Researcher: The target is an IrrE N-terminal-like domain-containing protein from Lachnospiraceae, possibly just one domain of it: MAIINNPFDMVEEAFKNLYPNKSYRAYIDTDVKDDKGEPVFGATLFPEDGSEPTVFISADLILLDSVEILAHELAHVAVGVDVGHGKIWEYEFEKIFKEYNRIGIERFGEPQRE

The starting design is a nanobody, numbered sequentially along its chain: QVQLVESGGGLVQPGGSLRLSCAASGFTGRFDTMGWFRQDPGKEREFVAALNNYRRKTAYADSVKGRFTISRDNAKNTLYLQMNNPKPEDTAVYYCARVYYPLAEYEPEDFSYWGQGTQVTVSS

In silico complex, binder last:
Amino acid sequence: MAIINNPFDMVEEAFKNLYPNKSYRAYIDTDVKDDKGEPVFGATLFPEDGSEPTVFISADLILLDSVEILAHELAHVAVGVDVGHGKIWEYEFEKIFKEYNRIGIERFGEPQRE
Amino acid sequence: QVQLVESGGGLVQPGGSLRLSCAASGFTGRFDTMGWFRQDPGKEREFVAALNNYRRKTAYADSVKGRFTISRDNAKNTLYLQMNNPKPEDTAVYYCARVYYPLAEYEPEDFSYWGQGTQVTVSS
């Protein structure tokens, strides 16, 4: 029997594989805003004392969209405070999403044409 | 190997219409910002329009507002710019651009991926 994990857990596993020494907490929230107060699908908050960041994912997302948005926010955790969006962030985002897909192939098999 | 390929450029009469396309391939995910910029020879690239795919939020340069419409077909991963009532000052090379996150401002330096451009010429 195959054991099937939900896609949200697989993004978190991908992050832990890539960044084993980084931690975070993740929550689903009905009113997620960026640091400028604009509505967004996800946000990452870094405490002033340098302790583990908190990730928020919008309750308005379907599960598969939540996967991409979680990877987006975990890219912020990967690059750390004060980096923000940019080429470094995009590099880490692509790594996280590709590792998520690799785990999916490992657990559910790759397409026969690969 | 990500790629953006513009098409649909050409010669158009003032007051006519033209539709530009930008085919995207090789990109991870689909929550991004895509946009159109244009450039005259010897000038900096100028923002034309952008679309945030998260909420289908759009933005337009004042010079094209009400005449141009940006849209996207997610199934075809293709961005469009519908150019209605073009004017001679709209003559330029038009570039498609993409970045994986929402933007507050639309500067060329904020976009990570660019196409090769397509020429639009509005006859005078």
């Amino acid at each position: 029997m195959a054991i099937i994990n939900n896609p949200f857990d697989m993004v978190e596993e991908a992050f832990k594989n890539l960044y084993p020494n980084k931690s975070y907490r993740a929550y689903i929230d009905t009113d997620v805003k960026d640091d400028k107060g604009e509505p967004v699908f996800g946000a990452t908050l870094f405490p002033e004392d340098g302790s583990e960041p908190t990730v928020f994912i919008s309750a308005d997302l379907i599960l598969l969209d939540s996967v991409e948005i979680l990877a987006h926010e975990l890219a912020h955790v990967a690059v750390g405070v004060d980096v923000g969006h940019g080429k470094i962030w995009e590099y880490e985002f692509e790594k996280i999403f590709k590792e998520y897909n690799r785990i999916g192939i490992e657990r559910f098999g790759e397409p026969q044409r690969e | 190997q990500v790629q953006l390929v513009e098409s649909g450029g050409g010669l158009v009469q003032p007051g006519g219409s033209l539709r530009l396309s930008c085919a995207a391939s090789g990109f991870t995910g689909r929550f991004d910002t895509m946009g159109w910029f244009r450039q005259d020879p010897g000038k900096e690239r100028e923002f034309v329009a952008a679309l945030n795919n998260y909420r289908r939020k759009t933005a337009y340069a004042d010079s094209v507002k009400g005449r141009f419409t940006i849209s996207r077909d997610n199934a075809k991963n293709t961005l469009y710019l519908q150019m209605n009532n073009p004017k001679p000052e709209d003559t330029a090379v038009y570039y498609c651009a993409r970045v994986y996150y929402p933007l507050a401002e639309y500067e060329p330096e904020d976009f990570s991926y660019w196409g090769q451009g397509t020429q639009v010429t509005v006859s005078s």

How does it sit?

Modeller: All three CDR loops make contact. In CDR1, Arg30 forms a salt bridge with the target's Asp65, while Phe31 and CDR2's Tyr54 rest against the target's Phe41 and Ile69. CDR3 lays Tyr100 along the target helix bearing Glu90, Phe93 and Glu94, and Tyr101 beside the target's His85 and Trp89. These structures and the effect of every swap are computed, not measured.

Researcher: The first round changes tyrosine 100 to histidine, tyrosine 101 to lysine and alanine 104 to methionine. What do the original residues touch?

Modeller: Tyr100 lies on the target's Glu90, Phe93 and Glu94, with a backbone hydrogen bond to Glu90. Tyr101 covers the target's His85, Gly86, Trp89 and Glu90, while Ala104 has no consistent contact. The combination is predicted to weaken binding, and no reliable pose emerges. Replacing both large rings probably costs packing surface.

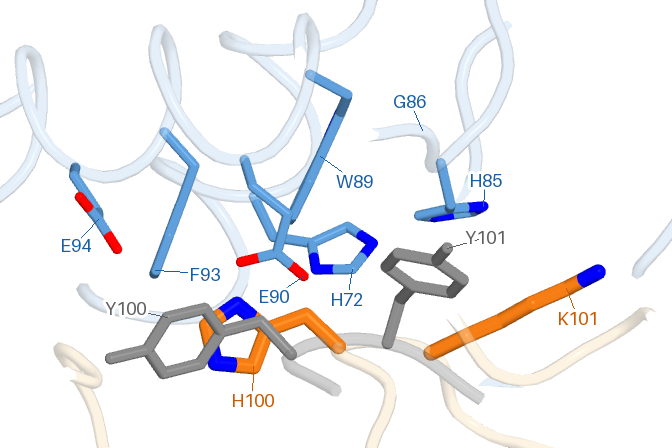
Tyrosine 100 to histidine and tyrosine 101 to lysine near the target's His85, Trp89 and Phe93, with old side chains gray, new ones orange and target residues blue. These views use one predicted model apiece and draw its polar contacts as dashes; some don't hold up in repeat predictions, and the text doesn't count them.

Researcher: What about valine 99 to threonine, tyrosine 100 to arginine and leucine 103 to aspartate?

Modeller: Val99 grazes the target's Glu90, Tyr100 lies along that helix, and Leu103 has no lasting contact. This variant underperforms in silico, with its placement uncertain. Arginine might seem suited to the nearby glutamates, but it may replace the ring's packing poorly.

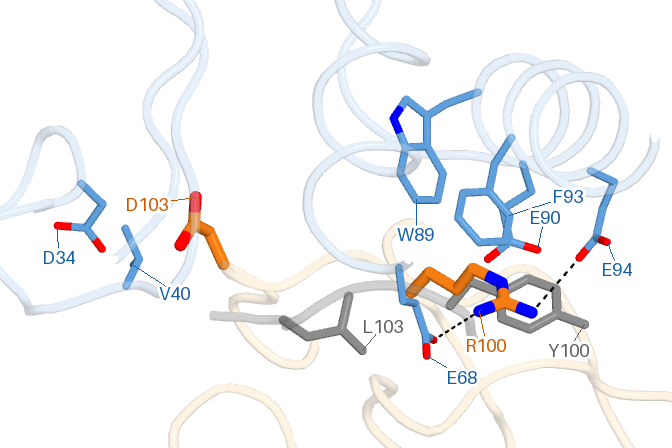
Tyrosine 100 to arginine and leucine 103 to aspartate, with the target's Glu90, Phe93 and Glu94.

Researcher: And arginine 55 to histidine with tyrosine 101 to serine?

Modeller: Arg55 only brushes the target's Pro39 and Val40, whereas Tyr101 covers the patch from His85 to Glu90. The pair is predicted to be harmful and yields no trustworthy pose. Serine keeps a hydroxyl but no ring, which I suspect is the larger loss.

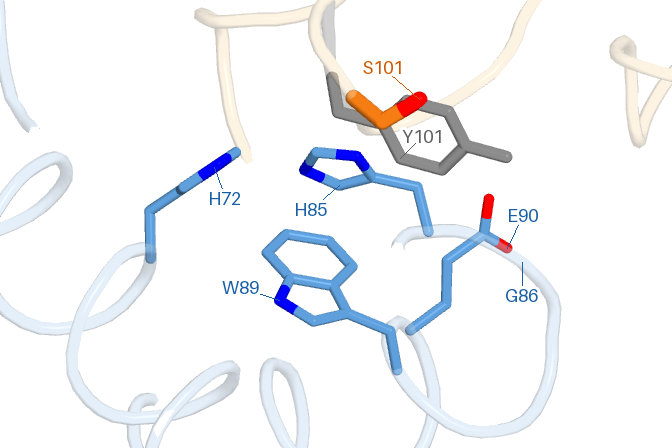
Tyrosine 101 to serine beside the target's His85, Gly86 and Trp89.

Researcher: Next comes glycine 29 to tyrosine with arginine 55 to methionine.

Modeller: Gly29 scarcely reaches the target's Glu68 and Phe97, and Arg55 is similarly peripheral. This design is predicted to strengthen binding and becomes the baseline. Tyr29 settles against the target's Glu68, Phe93 and Phe97 and hydrogen-bonds to its His72, while Met55 makes no consistent contact. The binder's Tyr54 also gains the target's His72, and Thr28 loses the target's Phe97. A ring filling space that glycine leaves empty is the likely benefit, though the swaps come together.

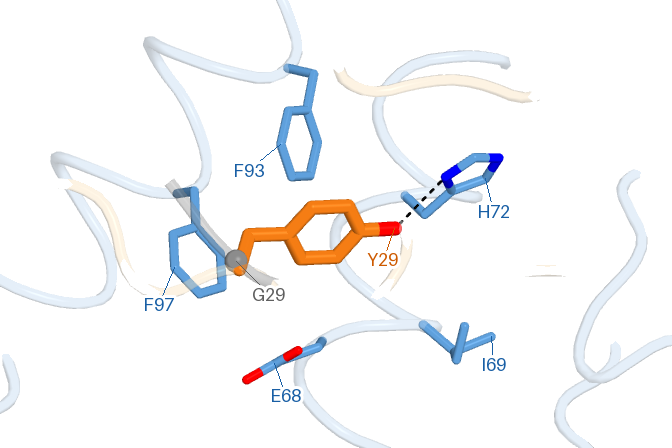
Glycine 29 to tyrosine among the target's Glu68, His72, Phe93 and Phe97.

Researcher: From there, how about tyrosine 100 to phenylalanine, tyrosine 101 to alanine and tyrosine 113 to arginine?

Modeller: The first two cover the target's Phe93 and Trp89 respectively, and Tyr113 hydrogen-bonds to its Glu94. The result is far inferior by the score, with no dependable pose. Alanine removes the most surface, but any of the three could contribute.

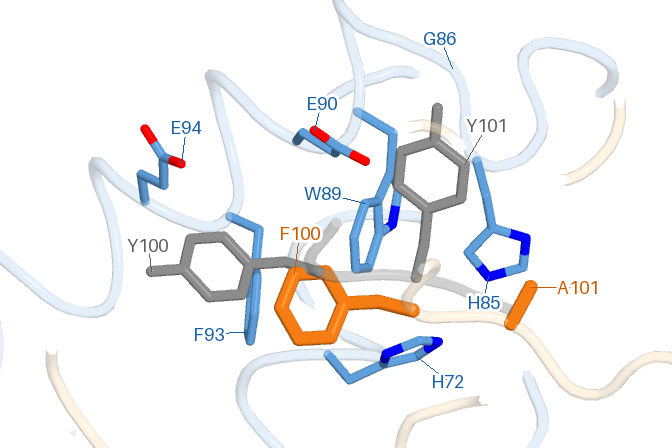
Tyrosine 100 to phenylalanine and tyrosine 101 to alanine near the target's His85, Trp89 and Phe93.

Researcher: Suppose tyrosine 29 goes back to glycine, with valine 99 to threonine.

Modeller: Tyr29 spans the target's Glu68, His72, Phe93 and Phe97, and Val99 skims its Glu90. This is predicted to weaken binding sharply, and the pose becomes uncertain. That fits a useful ring at 29. However, the starting design docks with glycine there, so Thr99 or the retained Met55 may share responsibility.

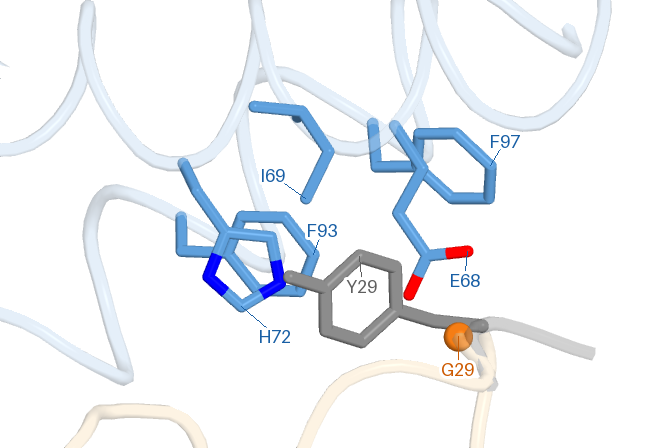
Tyrosine 29 to glycine beside the target's Glu68, His72, Phe93 and Phe97.

Researcher: What of just tyrosine 100 to phenylalanine and tyrosine 101 to alanine?

Modeller: Those rings sit on either side of the target's Glu90. The variant underperforms badly in silico, again without a credible pose. So this pair is damaging even when the binder keeps Tyr113.

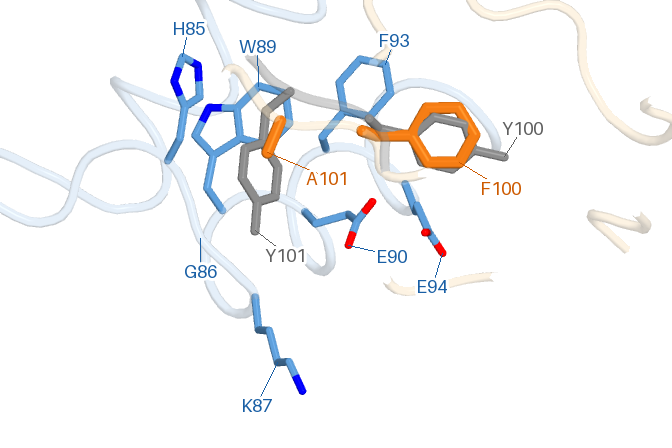
Tyrosine 100 to phenylalanine and tyrosine 101 to alanine, overlaid on the earlier design's pose near the target's Trp89, Glu90 and Phe93.

Researcher: Now methionine 55 to arginine, valine 99 to threonine and tyrosine 113 to arginine?

Modeller: Met55 has no regular partner, Val99 is at the edge of the target's Glu90, and Tyr113 bonds to its Glu94. The set is predicted to be very harmful, leaving the placement unresolved. Arg55 merely restores the original residue, so I suspect the CDR3 swaps. Valine could be supporting the loop's shape.

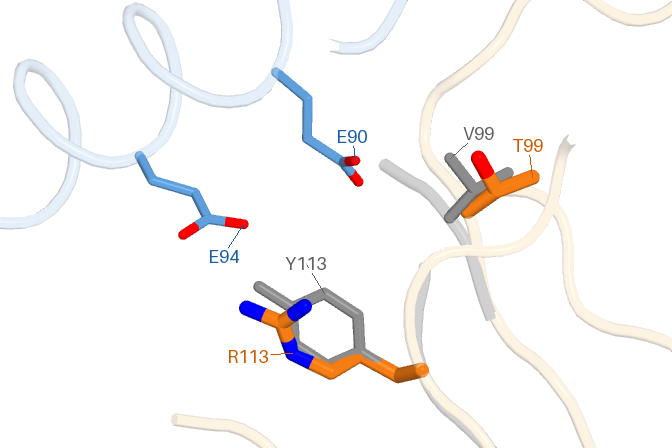
Tyrosine 113 to arginine and valine 99 to threonine, overlaid on the earlier design's pose by the target's Glu90 and Glu94.

Researcher: And methionine 55 to arginine and tyrosine 113 to arginine, this time with tyrosine 101 to alanine?

Modeller: Besides Tyr113's hydrogen bond, this involves Tyr101's contact with the target's His85 and Trp89. It is far inferior by the score, and no convincing pose appears. Alanine probably cannot fill that patch, though Arg113 clouds the comparison.

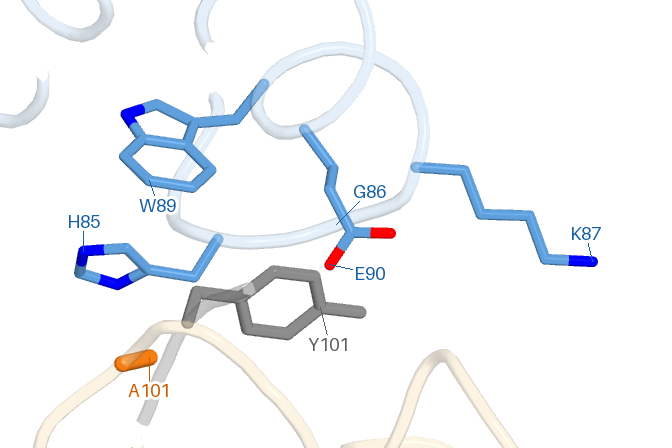
Tyrosine 101 to alanine near the target's His85, Gly86 and Trp89.

Researcher: What happens with tyrosine 29 to methionine, tyrosine 54 to phenylalanine and tyrosine 100 to glutamate?

Modeller: Tyr29 and Tyr100 both touch the target's Phe93. In this baseline, Tyr54 leans on the target's Ile69 and His72 and hydrogen-bonds to its Glu73 and Gly42 backbone. Predicted binding weakens greatly, with no settled pose. Two hydrogen-bonding hydroxyls disappear at 29 and 54, and Glu100 may be repelled by the target's Glu90 and Glu94.

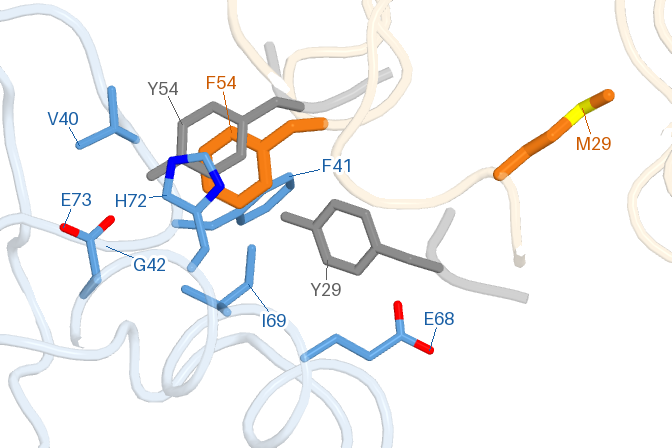
Tyrosine 54 to phenylalanine and tyrosine 29 to methionine, overlaid on the earlier design's pose near the target's Gly42, His72 and Glu73.

Researcher: How about valine 99 to phenylalanine with tyrosine 100 to asparagine?

Modeller: Val99 hardly meets the target, while Tyr100 covers its Glu90, Phe93 and Glu94. The pair underperforms heavily in silico and cannot be placed reliably. A ring at 99 apparently does not replace one at 100, perhaps because it points elsewhere.

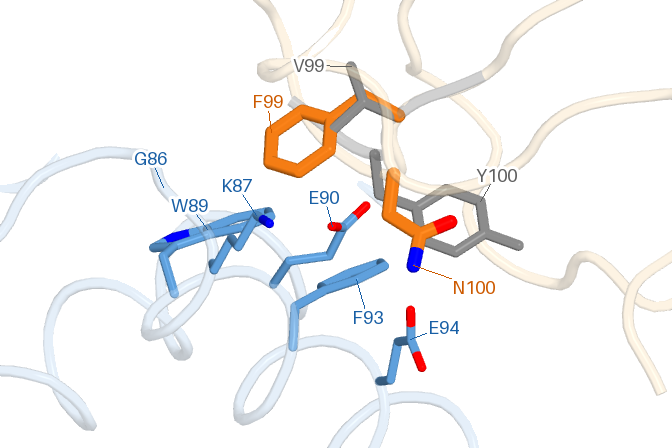
Tyrosine 100 to asparagine and valine 99 to phenylalanine, overlaid on the earlier design's pose by the target's Glu90, Phe93 and Glu94.

Researcher: And phenylalanine 31 to tyrosine with tyrosine 100 to glutamate?

Modeller: Phe31 nestles among the target's Phe41, Asp65, Glu68 and Ile69, and Tyr100 lies between its Glu90 and Glu94. This is predicted to be strongly harmful, with the docking unclear. Charge repulsion at 100 is again plausible, so I cannot judge the added hydroxyl at 31.

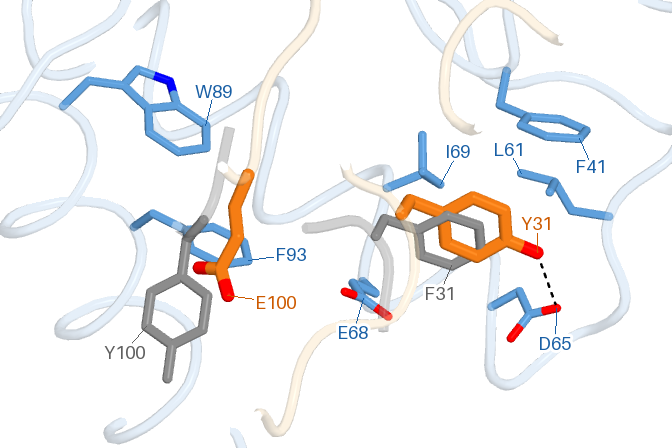
Phenylalanine 31 to tyrosine and tyrosine 100 to glutamate, with the target's Phe41, Ile69 and Phe93.

Researcher: Next is tyrosine 101 to glutamine with proline 102 to threonine.

Modeller: Both residues rest on the target's His85, and Tyr101 extends to its Trp89. The variant is markedly inferior by the score and lacks a firm pose. Losing the aromatic face and proline's rigidity together could both uncover the patch and loosen the loop.

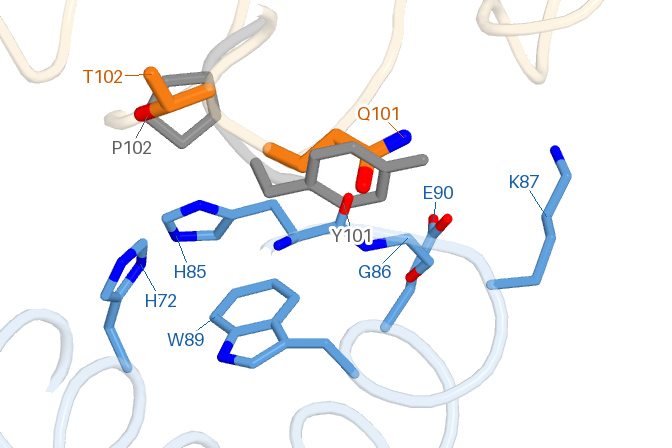
Tyrosine 101 to glutamine and proline 102 to threonine near the target's His85 and Trp89.

Researcher: What about phenylalanine 27 to asparagine, tyrosine 29 to alanine and phenylalanine 31 to valine?

Modeller: Phe27 lies against the target's Phe93, Glu94 and Phe97, Tyr29 reaches from that helix to His72, and Phe31 sits by the target's Phe41 and Ile69. The trio is predicted to weaken binding, though a pose survives. Asn27 only grazes the target's Phe97, Ala29 keeps just Phe93 and Phe97, and Val31 holds only the target's Glu68. The binder's Arg56 gains a salt bridge to the target's Asp65, apparently too little to offset the lost packing.

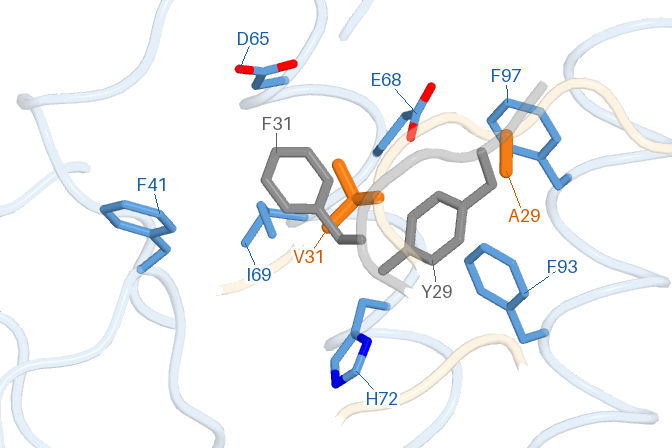
Phenylalanine 31 to valine and tyrosine 29 to alanine among the target's Phe41, Glu68, His72 and Phe93.

Researcher: And methionine 55 to arginine, tyrosine 100 to phenylalanine and leucine 103 to aspartate?

Modeller: Neither Met55 nor Leu103 has a stable contact, while Tyr100 lies on the target's Glu90, Phe93 and Glu94. This design outperforms in silico and becomes the baseline. Phe100 keeps all those contacts, including the backbone hydrogen bond, so the hydroxyl seems dispensable. Asp103 touches and hydrogen-bonds to the target's His85, and Arg55 stays unengaged. The binder's Pro102 gains the target's His72, while Tyr54 leaves it for the target's Phe41, bonding to that backbone.

The new bond to His85 may help, but no swap is isolated. The result also points to Ala101 and Arg100 as likelier culprits where they accompany Phe100 and Asp103 in earlier rounds.

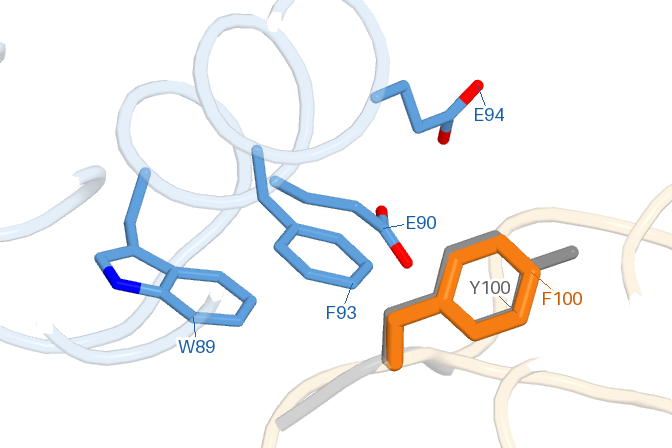
Tyrosine 100 to phenylalanine against the target's Glu90, Phe93 and Glu94.

Researcher: From that baseline, what of arginine 30 to tyrosine, phenylalanine 100 to leucine and tyrosine 113 to arginine?

Modeller: Arg30 touches the target's Leu64 and forms salt bridges with its Asp65 and Glu68. Phe100 lies along the helix, and Tyr113 rests on and bonds to the target's Glu94. The set is predicted to be very harmful. Tyr30 keeps only a backbone bond to the target's Glu68, while Leu100 retains the same partners. Arg113 and the binder's Arg98 both form salt bridges with the target's Glu94, but Tyr29 and Ser112 lose bonds to the target's His72 and Lys87. The new charge pairs seemingly cannot make up for those lost at 30.

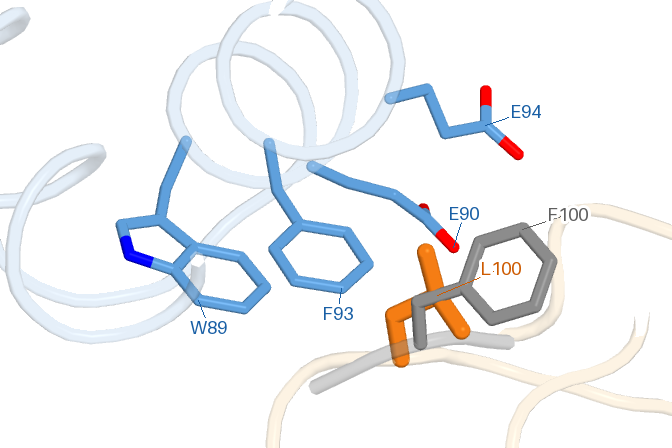
Phenylalanine 100 to leucine beside the target's Glu90, Phe93 and Glu94.

Researcher: And glutamate 109 to tyrosine with aspartate 110 to glutamate?

Modeller: Glu109 just brushes the target's Lys87, and Asp110 makes a backbone hydrogen bond to it. The pair is far inferior by the score. Both contacts persist, although Phe27 loses the target's Glu94 and Tyr54 loses its bond to the target's Phe41. The local contacts don't explain so large a drop.

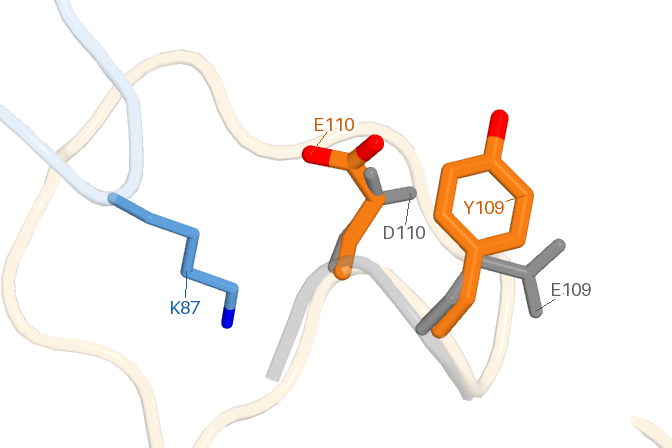
Aspartate 110 to glutamate and glutamate 109 to tyrosine near the target's Lys87.

Researcher: Which design comes out best overall?

Modeller: The one carrying glycine 29 to tyrosine, tyrosine 100 to phenylalanine and leucine 103 to aspartate, with Arg55 restored. It far outperforms the start in silico, and its predicted interface is moderately confident. Its sequence is: QVQLVESGGGLVQPGGSLRLSCAASGFTYRFDTMGWFRQDPGKEREFVAALNNYRRKTAYADSVKGRFTISRDNAKNTLYLQMNNPKPEDTAVYYCARVFYPDAEYEPEDFSYWGQGTQVTVSS

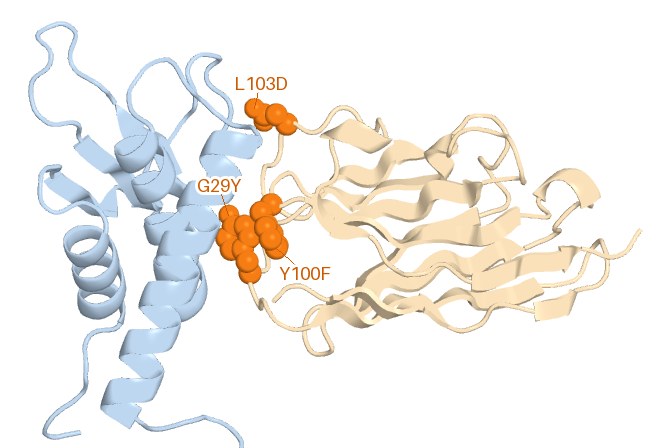
The final complex, with the target pale blue, the binder pale orange and side chains that differ from the start as orange spheres.

Researcher: So what does this target want from a binder?

Modeller: The predictions favor aromatic rings across its helices, flanked by polar contacts. In CDR1, that means Phe27 on the target's Phe97, Tyr29 reaching its Phe93 and His72, Phe31 against its Phe41 and Ile69, and a positive Arg30 for its Asp65 and Glu68. In CDR2, Tyr54 offers both packing and a hydrogen bond at the target's Phe41.

In CDR3, they favor phenylalanine or tyrosine at 100, Tyr101 against the target's Trp89, and Pro102 and Asp103 at its His85. The binder's Asp110, Ser112 and Tyr113 add hydrogen bonds along the target's Lys87, Glu90 and Glu94.

They disfavor trading those rings for small or charged residues, even arginine beside the target's glutamates, and disturbing lightly engaged positions such as 99, 109 and 110. Because every round combines swaps, these preferences remain inferences.